Researcher: The target is a YcxB family protein from Bacillaceae: MKGVHIILHQHPYYSVRREIDHFNFEQKKIEQEHWVTLYEDRLVTEEKEYAIEQVFDLSYKMLSARYGFFYLHTTKGVTTLHIKKSPEEFIQKFRTVEKK

The starting nanobody, numbered sequentially along its chain, is: EVQLVESGGGLVQPGGSLRLSCAASGFTGSIIVTGWFRQAPGQEREFVALIFFEFGYIDYEDSAKGRFTISRDNAKNTVYLQMNSLKPEDTGVYFCAAFADRPTGQGDDDYWGQGTQVTVSS

This is the structural model for those sequences.
């Protein structure tokens, strides 16, 4: 475990949590920021950790300059992260790690 | 099958207004984003406005901000684009699009309407 904590790159992604507004009895949506983090041997999200060999590919689609989807293609299927900027730097760094 | 039908285009003078509608049918639970894109002759299709159903997030291309308003009527599965202070550079075919939060590349998670012509001319 020691010596494998060097962060190679991080990218922010977002989720929504719903709460009920007790004063108005309406749903309230709260956006939360998270980070997907690349290490030499693993890729870590808020909910899961993947060994590098469990991640077959990374791809993305920006729908606008400020909103898109970041796709993690893994042994357990596709995980979609909601992003607000291009993850191209994260993907390029991942490609250097998966070759080794 | 998901179908998107645009309406409300037309010919208008500079400074005028138009309201576009995008009626959706055959929706699945996976569609989470709807938006408007436009294409002028000889140009690539470009982003205009985006509305994200779950987050309430709304985004506009820079020249549309303050002039255009995107909105949604959930009960009618209809998304609107109110276009005010129209300029000649707004001329083009306006497409409604819907996006699932699934990978692209298979052609089954992006949906496009037929387009409606907007012409802003004196």
């Amino acid at each position: 475990m020691k010596g494998v904590h060097i962060i190679l790159h991080q990218h922010p992604y977002y989720s929504v949590r719903r709460e009920i507004d007790h004063f108005n009895f309406e749903q309230k949506k709260i956006e939360q920021e998270h980070w997907v983090t690349l290490y030499e041997d693993r890729l870590v999200t808020e909910e899961k950790e993947y060994a590098i060999e469990q991640v077959f590919d990374l791809s993305y689609k920006m729908l606008s300059a400020r909103y898109g989807f970041f796709y993690l293609h893994t042994t357990k299927g596709v995980t979609t992260l909601h992003i607000k900027k291009s993850p191209e730097e994260f993907i390029q760094k991942f490609r250097t790690v998966e070759k080794k | 099958e998901v179908q998107l039908v645009e309406s409300g285009g037309g010919l208008v003078q500079p400074g005028g207004s138009l309201r576009l509608s995008c009626a959706a049918s055959g929706f699945t639970g996976s569609i989470i984003v709807t938006g408007w894109f436009r294409q002028a002759p000889g140009q690539e299709r470009e982003f205009v406005a985006l509305i994200f159903f779950e987050f309430g997030y709304i985004d506009y291309e820079d020249s549309a901000k303050g002039r255009f308003t995107i909105s949604r009527d959930n009960a009618k599965n209809t998304v609107y684009l109110q276009m005010n202070s129209l300029k000649p550079e707004d001329t083009g075919v306006y497409f409604c699009a819907a996006f699932a939060d699934r990978p692209t590349g298979q052609g089954d998670d992006d949906y496009w309407g037929q387009g409606t012509q907007v012409t802003v001319s004196s």

Modeller: All structures and outcomes here are predictions from models of the complex, not measurements.

Researcher: What happens when the binder's Phe52 goes to Asn in CDR2, and Thr104 to Gly in CDR3?

Modeller: The pair is computed to be favorable and becomes the working design. Phe52 lies against the target's Tyr67 and His82, whereas Asn keeps only Tyr67 and adds a hydrogen bond to it. Gly104 gives up threonine's contact with target Lys61.

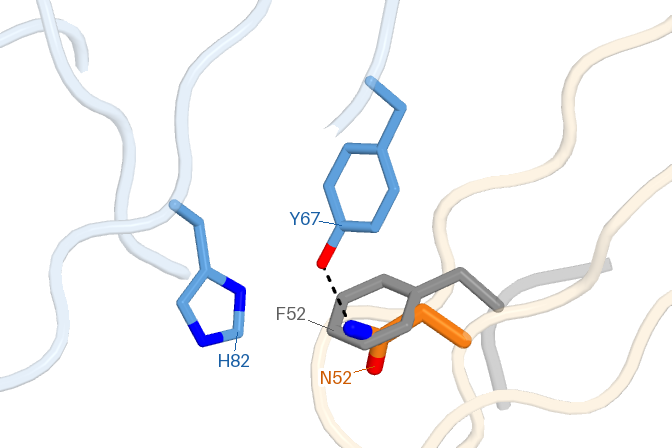
Phe52 to Asn near target Tyr67 and His82, with the old side chain gray, the new one orange and target residues blue. Only one of the repeated predictions is pictured each time, with dashes for its possible hydrogen bonds; the description keeps to bonds found in a majority of the models.

Researcher: How about Phe55 to Leu and Tyr57 to Glu, both in CDR2?

Modeller: This mutant ranks lower. Phe55 spans target Tyr14, Ser15, Val16, Tyr67 and His82, while Leu reaches only Val16. Glu57 loses tyrosine's contact with target Lys84 and sits near target Glu31, so lost packing and charge repulsion may both contribute.

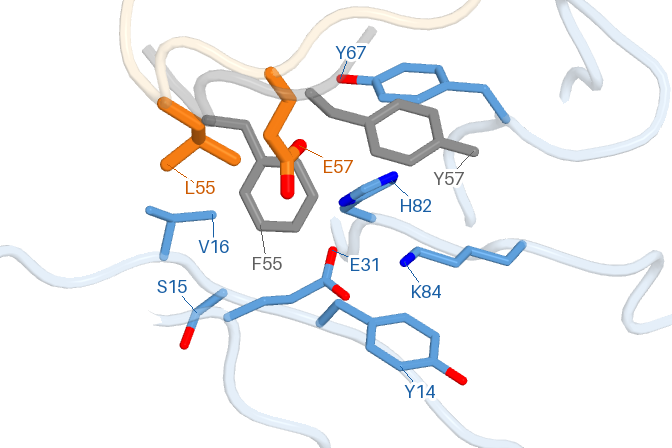
Phe55 to Leu and Tyr57 to Glu, with target Val16, Glu31, Tyr67 and Lys84.

Researcher: And Phe99 to Leu with Asp110 to Thr, in CDR3?

Modeller: The predicted effect is strongly negative. In the working design, Phe99 rests on target Leu63 and Asp110 forms a salt bridge with target Lys61. The mutant cannot be placed reliably, so its contacts are unknown.

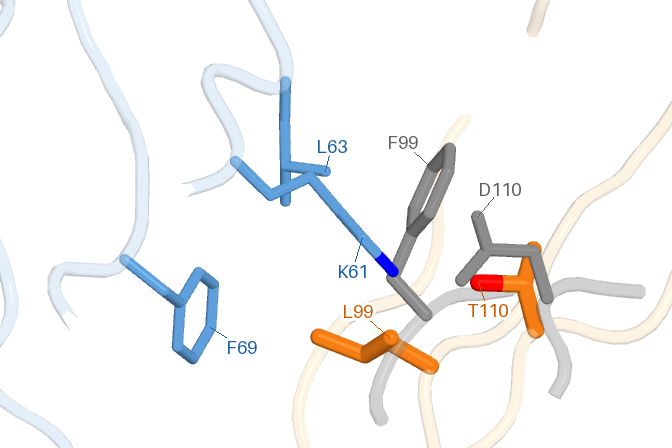
Phe99 to Leu and Asp110 to Thr, with target Lys61, Leu63 and Phe69.

Researcher: What about Asn52 to Val and Gly104 to Thr?

Modeller: They are predicted to boost binding, and both are kept. Val52 stays against target Tyr67 without the hydrogen bond, and position 104 has no stable contact either way. With Thr104 restored, only Val52 differs from the start, so valine outranks phenylalanine here, perhaps because a smaller side chain fits better.

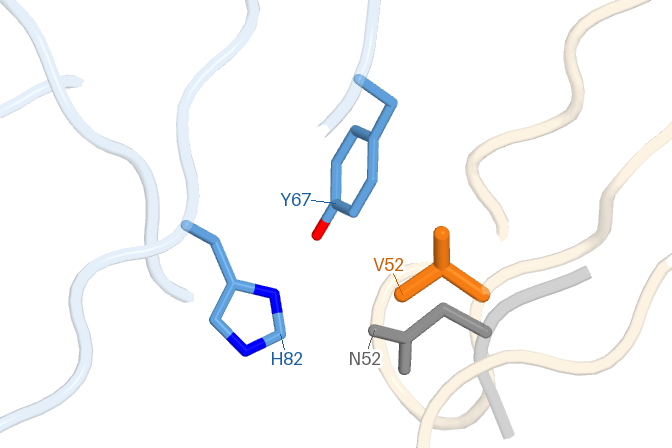
Asn52 to Val beside target Tyr67 and His82.

Researcher: How does Phe99 to Leu fare with Asp101 to Tyr, also in CDR3?

Modeller: It ranks far lower. Residue 99 shifts from target Leu63 to Phe69. Asp101 touches target Thr80 and hydrogen-bonds to His82, but Tyr only grazes them, suggesting that the bulky ring suits this polar spot poorly.

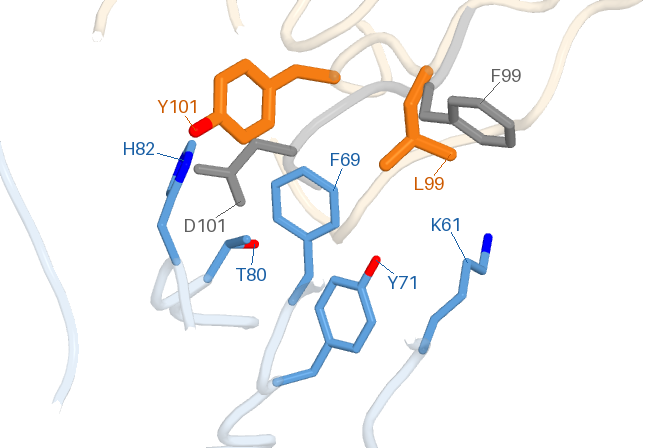
Asp101 to Tyr and Phe99 to Leu near target Phe69, Thr80 and His82, with the old binder laid onto the new pose.

Researcher: What of Val33 to Leu in CDR1, with Phe55 to Asp?

Modeller: That is computed to be unfavorable. Leu33 keeps target Leu63 but trades Phe69 for Tyr67. Asp55 retains only target Val16 from phenylalanine's broad patch, and its negative charge probably repels the target's nearby Glu31.

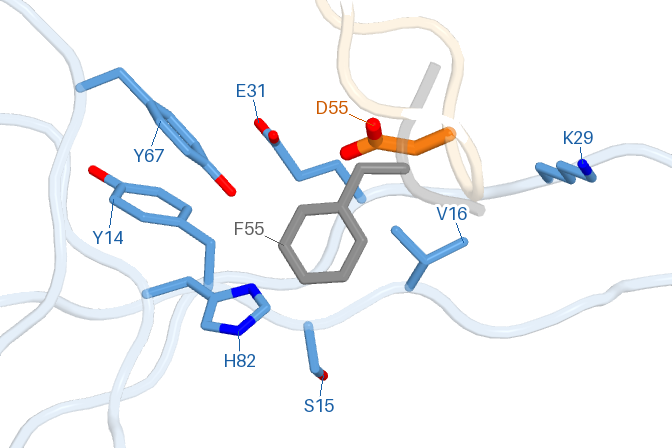
Phe55 to Asp, with target Tyr14, Val16, Glu31 and His82.

Researcher: And Phe55 to Gln with Phe99 to Tyr?

Modeller: The pair is predicted to diminish binding. Tyr99 adds target Phe69 to its Leu63 contact, but Gln55 loses target Tyr14, Ser15 and His82, keeping just Val16. Even an uncharged polar residue may be a poor substitute for hydrophobic packing at 55.

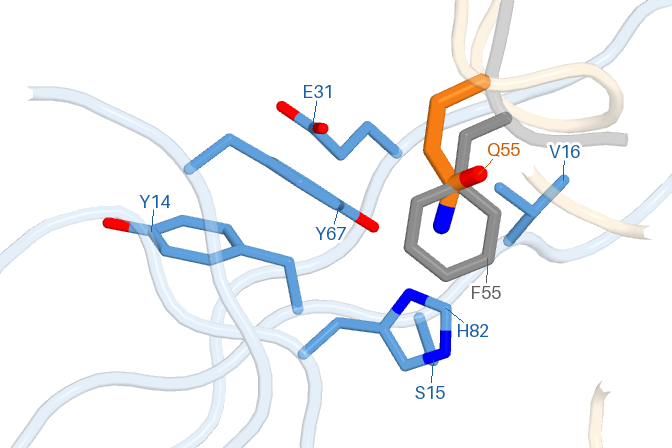
Phe55 to Gln, with target Tyr14, Ser15, Val16 and His82.

Researcher: What do Val33 to Trp and, in CDR3, Gly107 to Trp do?

Modeller: They are computed to be highly unfavorable, and no dependable pose emerges. Val33 nestles against target Leu63 and Phe69, while Gly107 has no consistent partner. Tryptophan may be too large, though either replacement could be responsible.

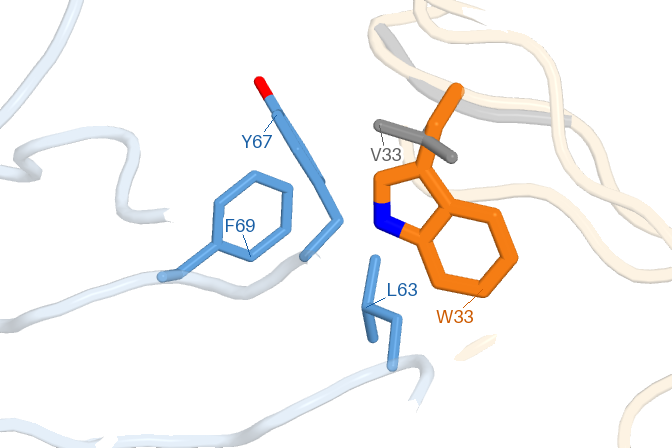
Val33 to Trp near target Leu63, Tyr67 and Phe69, with the mutant laid onto the earlier design's pose.

Researcher: How about Phe55 to Leu with Asp108 to Thr in CDR3?

Modeller: The predicted effect is positive, and this becomes the working design. Asp108 has no lasting contact, whereas Thr packs against target Tyr71 and hydrogen-bonds to it. Leu55 here keeps target Tyr14, Ser15 and His82, losing Val16. Leucine also appears in a lower-ranked mutant, so the accompanying replacement seems to matter.

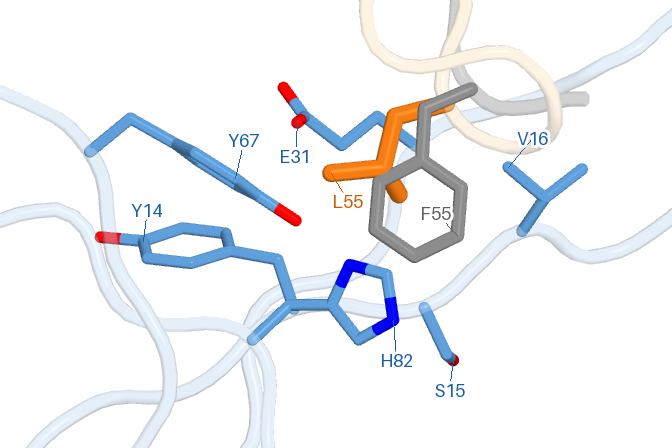
Phe55 to Leu among target Tyr14, Ser15, Val16 and His82.

Researcher: What about Phe99 to Met and Asp110 to Tyr?

Modeller: This mutant ranks much lower. Met99 preserves the contacts with target Leu63 and Phe69. Tyr110 leans on target Lys61 and hydrogen-bonds to Tyr71, but that apparently cannot make up for aspartate's salt bridge to the lysine.

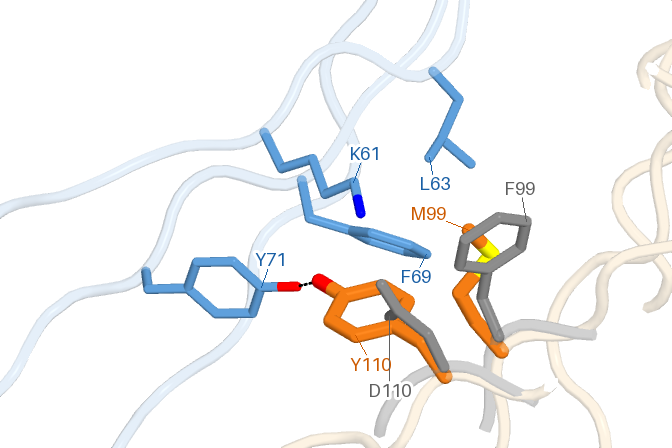
Phe99 to Met and Asp110 to Tyr, with target Lys61, Leu63, Phe69 and Tyr71.

Researcher: And Gly56 to Tyr in CDR2, with Asp110 to Asn?

Modeller: The predicted effect is negative. Tyr56 gains a contact with target Lys29, but Asn110 only brushes target Lys61. Asparagine is about the size of aspartate and lacks its charge, which again points to the salt bridge.

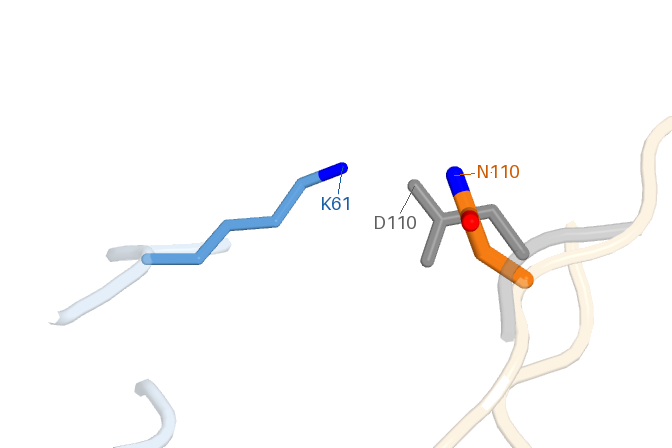
Asp110 to Asn beside target Lys61.

Researcher: What comes of Tyr57 to Phe with Asp110 to Glu?

Modeller: The ranking is about the same, so neither is kept. Glu110 preserves the salt bridge to target Lys61, suggesting that charge matters more than length. Phe57 still meets target Tyr67 and Lys84 and adds Arg66, so the hydroxyl looks dispensable.

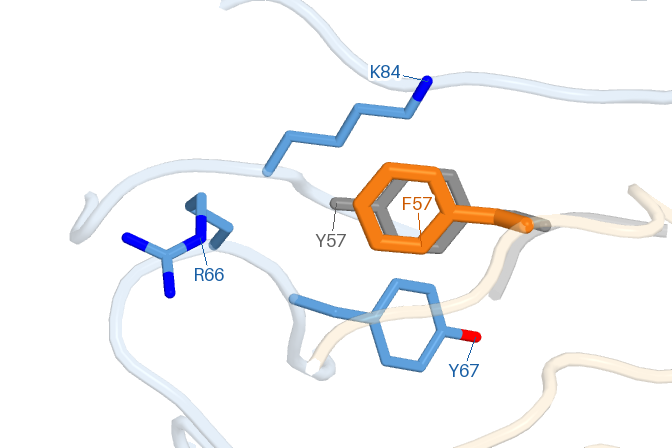
Tyr57 to Phe, with target Arg66, Tyr67 and Lys84.

Researcher: How do Val52 to Lys and Gly56 to Leu fare?

Modeller: They are predicted to diminish binding sharply. Lys52 keeps target Tyr67 and gains a salt bridge with Glu31, while Leu56, like glycine, finds no regular partner. However, binder Val33 loses target Phe69, and binder Leu55 loses target Tyr14 and Ser15. Accommodating the long lysine may disturb the surrounding packing.

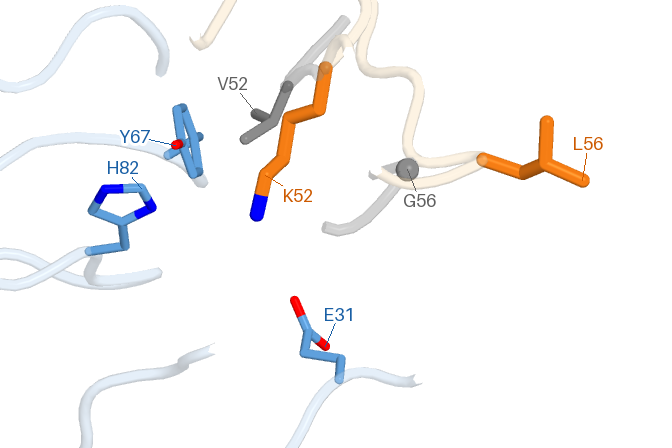
Val52 to Lys and Gly56 to Leu, with target Glu31, Tyr67 and His82.

Researcher: What about Gly56 to Val with Gly107 to Arg?

Modeller: The predicted effect is roughly neutral, and the working design stays. Val56 reaches target Lys29, and Arg107 lies along target Tyr71, His73 and Val78, a surface glycine hardly meets. The contacts do not explain why this extra packing brings no gain.

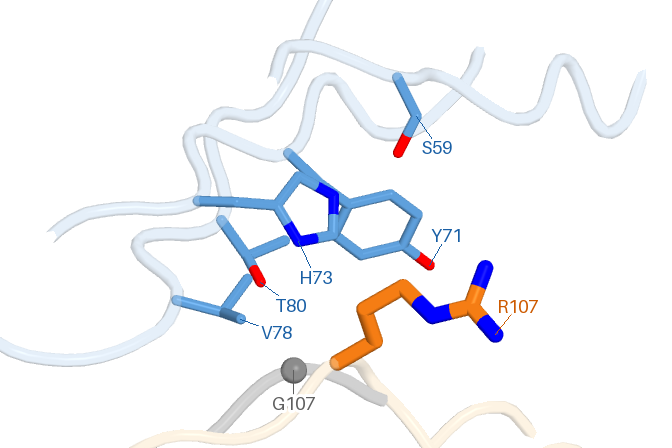
Gly107 to Arg near target Tyr71, His73, Val78 and Thr80.

Researcher: And Phe53 to Gln with Asp59 to Trp, both in CDR2?

Modeller: That is computed to be very unfavorable, with no trustworthy pose. Phe53 only skims target Lys29, but Asp59 hydrogen-bonds to target Ser64 and forms a salt bridge with Arg66. Losing the aspartate seems the likelier cause.

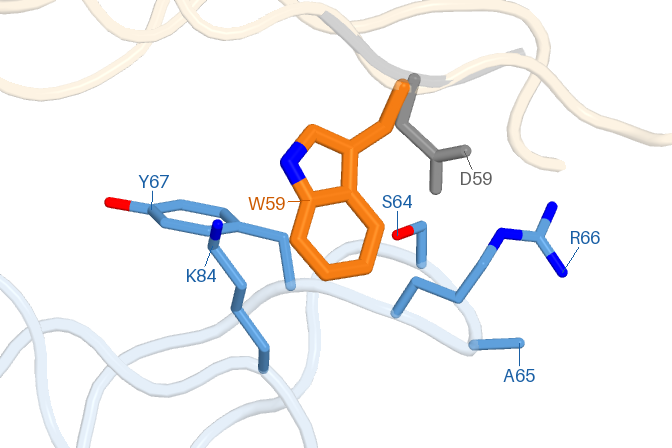
Asp59 to Trp near target Ser64 and Arg66, with the mutant laid onto the earlier design's pose.

Researcher: What happens with Val33 to Ile and Asp59 to Arg?

Modeller: The mutant ranks far lower, and its placement is uncertain. Val33 contacts target Leu63, Tyr67 and Phe69, and isoleucine is only slightly larger. Arg59 is the more drastic replacement, putting a positive charge where aspartate pairs with target Arg66, so repulsion is plausible.

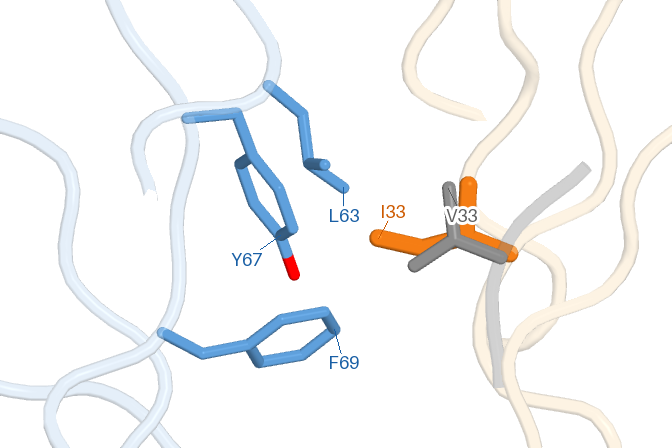
Val33 to Ile, with target Leu63, Tyr67 and Phe69.

Researcher: How about Leu50 to Tyr in CDR2, with Asp59 to Asn?

Modeller: The predicted effect is again strongly negative, with no reliable complex. Leu50 sits against target Tyr67, where tyrosine might crowd, and neutral Asn59 cannot form a salt bridge with target Arg66. Every mutant lacking Asp59 falls steeply, although each carries a second replacement.

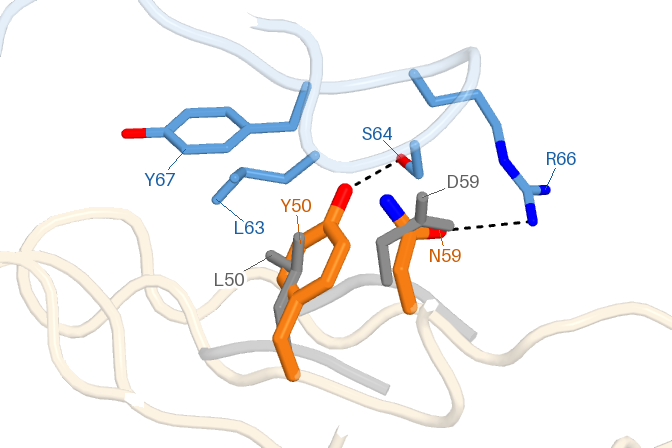
Leu50 to Tyr and Asp59 to Asn, with target Leu63, Ser64, Arg66 and Tyr67.

Researcher: And Val52 to Asp with Phe99 to Val?

Modeller: This pair is predicted to boost binding, and both are kept. Asp52 adds a hydrogen bond to its contact with target Tyr67, and the smaller Val99 still reaches target Leu63 and Phe69. Binder Glu54 gains a salt bridge with target Lys29, while binder Leu55 moves from target Tyr14 and Ser15 to Lys29 and Glu31. Neither replacement can be credited alone.

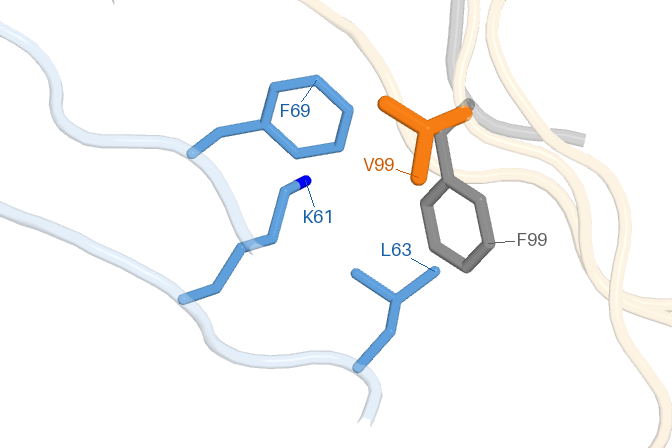
Phe99 to Val, with target Lys61, Leu63 and Phe69.

Researcher: Which design is best overall?

Modeller: That last mutant, which ranks far higher than the start. It carries Phe52 to Asp, Phe55 to Leu, Phe99 to Val and Asp108 to Thr, and its interface is confidently predicted: EVQLVESGGGLVQPGGSLRLSCAASGFTGSIIVTGWFRQAPGQEREFVALIDFELGYIDYEDSAKGRFTISRDNAKNTVYLQMNSLKPEDTGVYFCAAVADRPTGQGTDDYWGQGTQVTVSS

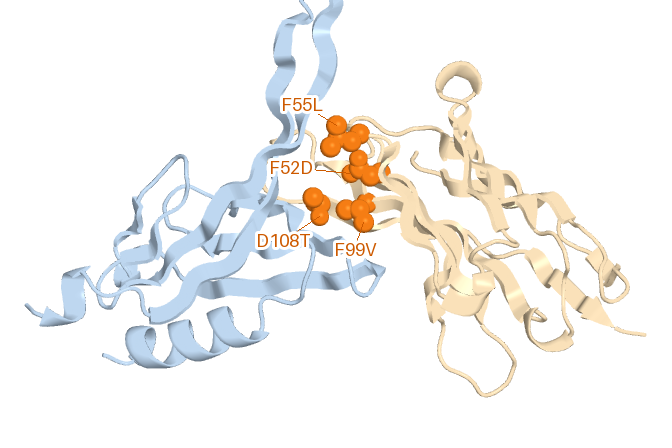
The final complex, with the target pale blue, the binder pale orange and side chains that differ from the start as orange spheres.

Researcher: So what does this target want from a binder?

Modeller: The predictions favor hydrophobic packing supported by charge pairs, though paired replacements make most single-position preferences inferences. The binder's Ile32, Val33, Leu50, Val99 and an aromatic ring at 57 cover the target's Leu63, Tyr67 and Phe69. Acidic binder residues meet the target's positive charges: Asp59 for Arg66, Asp or Glu at 110 for Lys61, and Glu54 for Lys29.

They also favor a compact residue at binder position 52, such as Asp bonding to target Tyr67, a hydrophobic Leu or Phe at 55, and Thr108 against target Tyr71. They argue against removing the charge at 59 or 110, enlarging 33 or 50, and placing Lys at 52, polar residues at 55, Glu at 57 or Tyr at 101.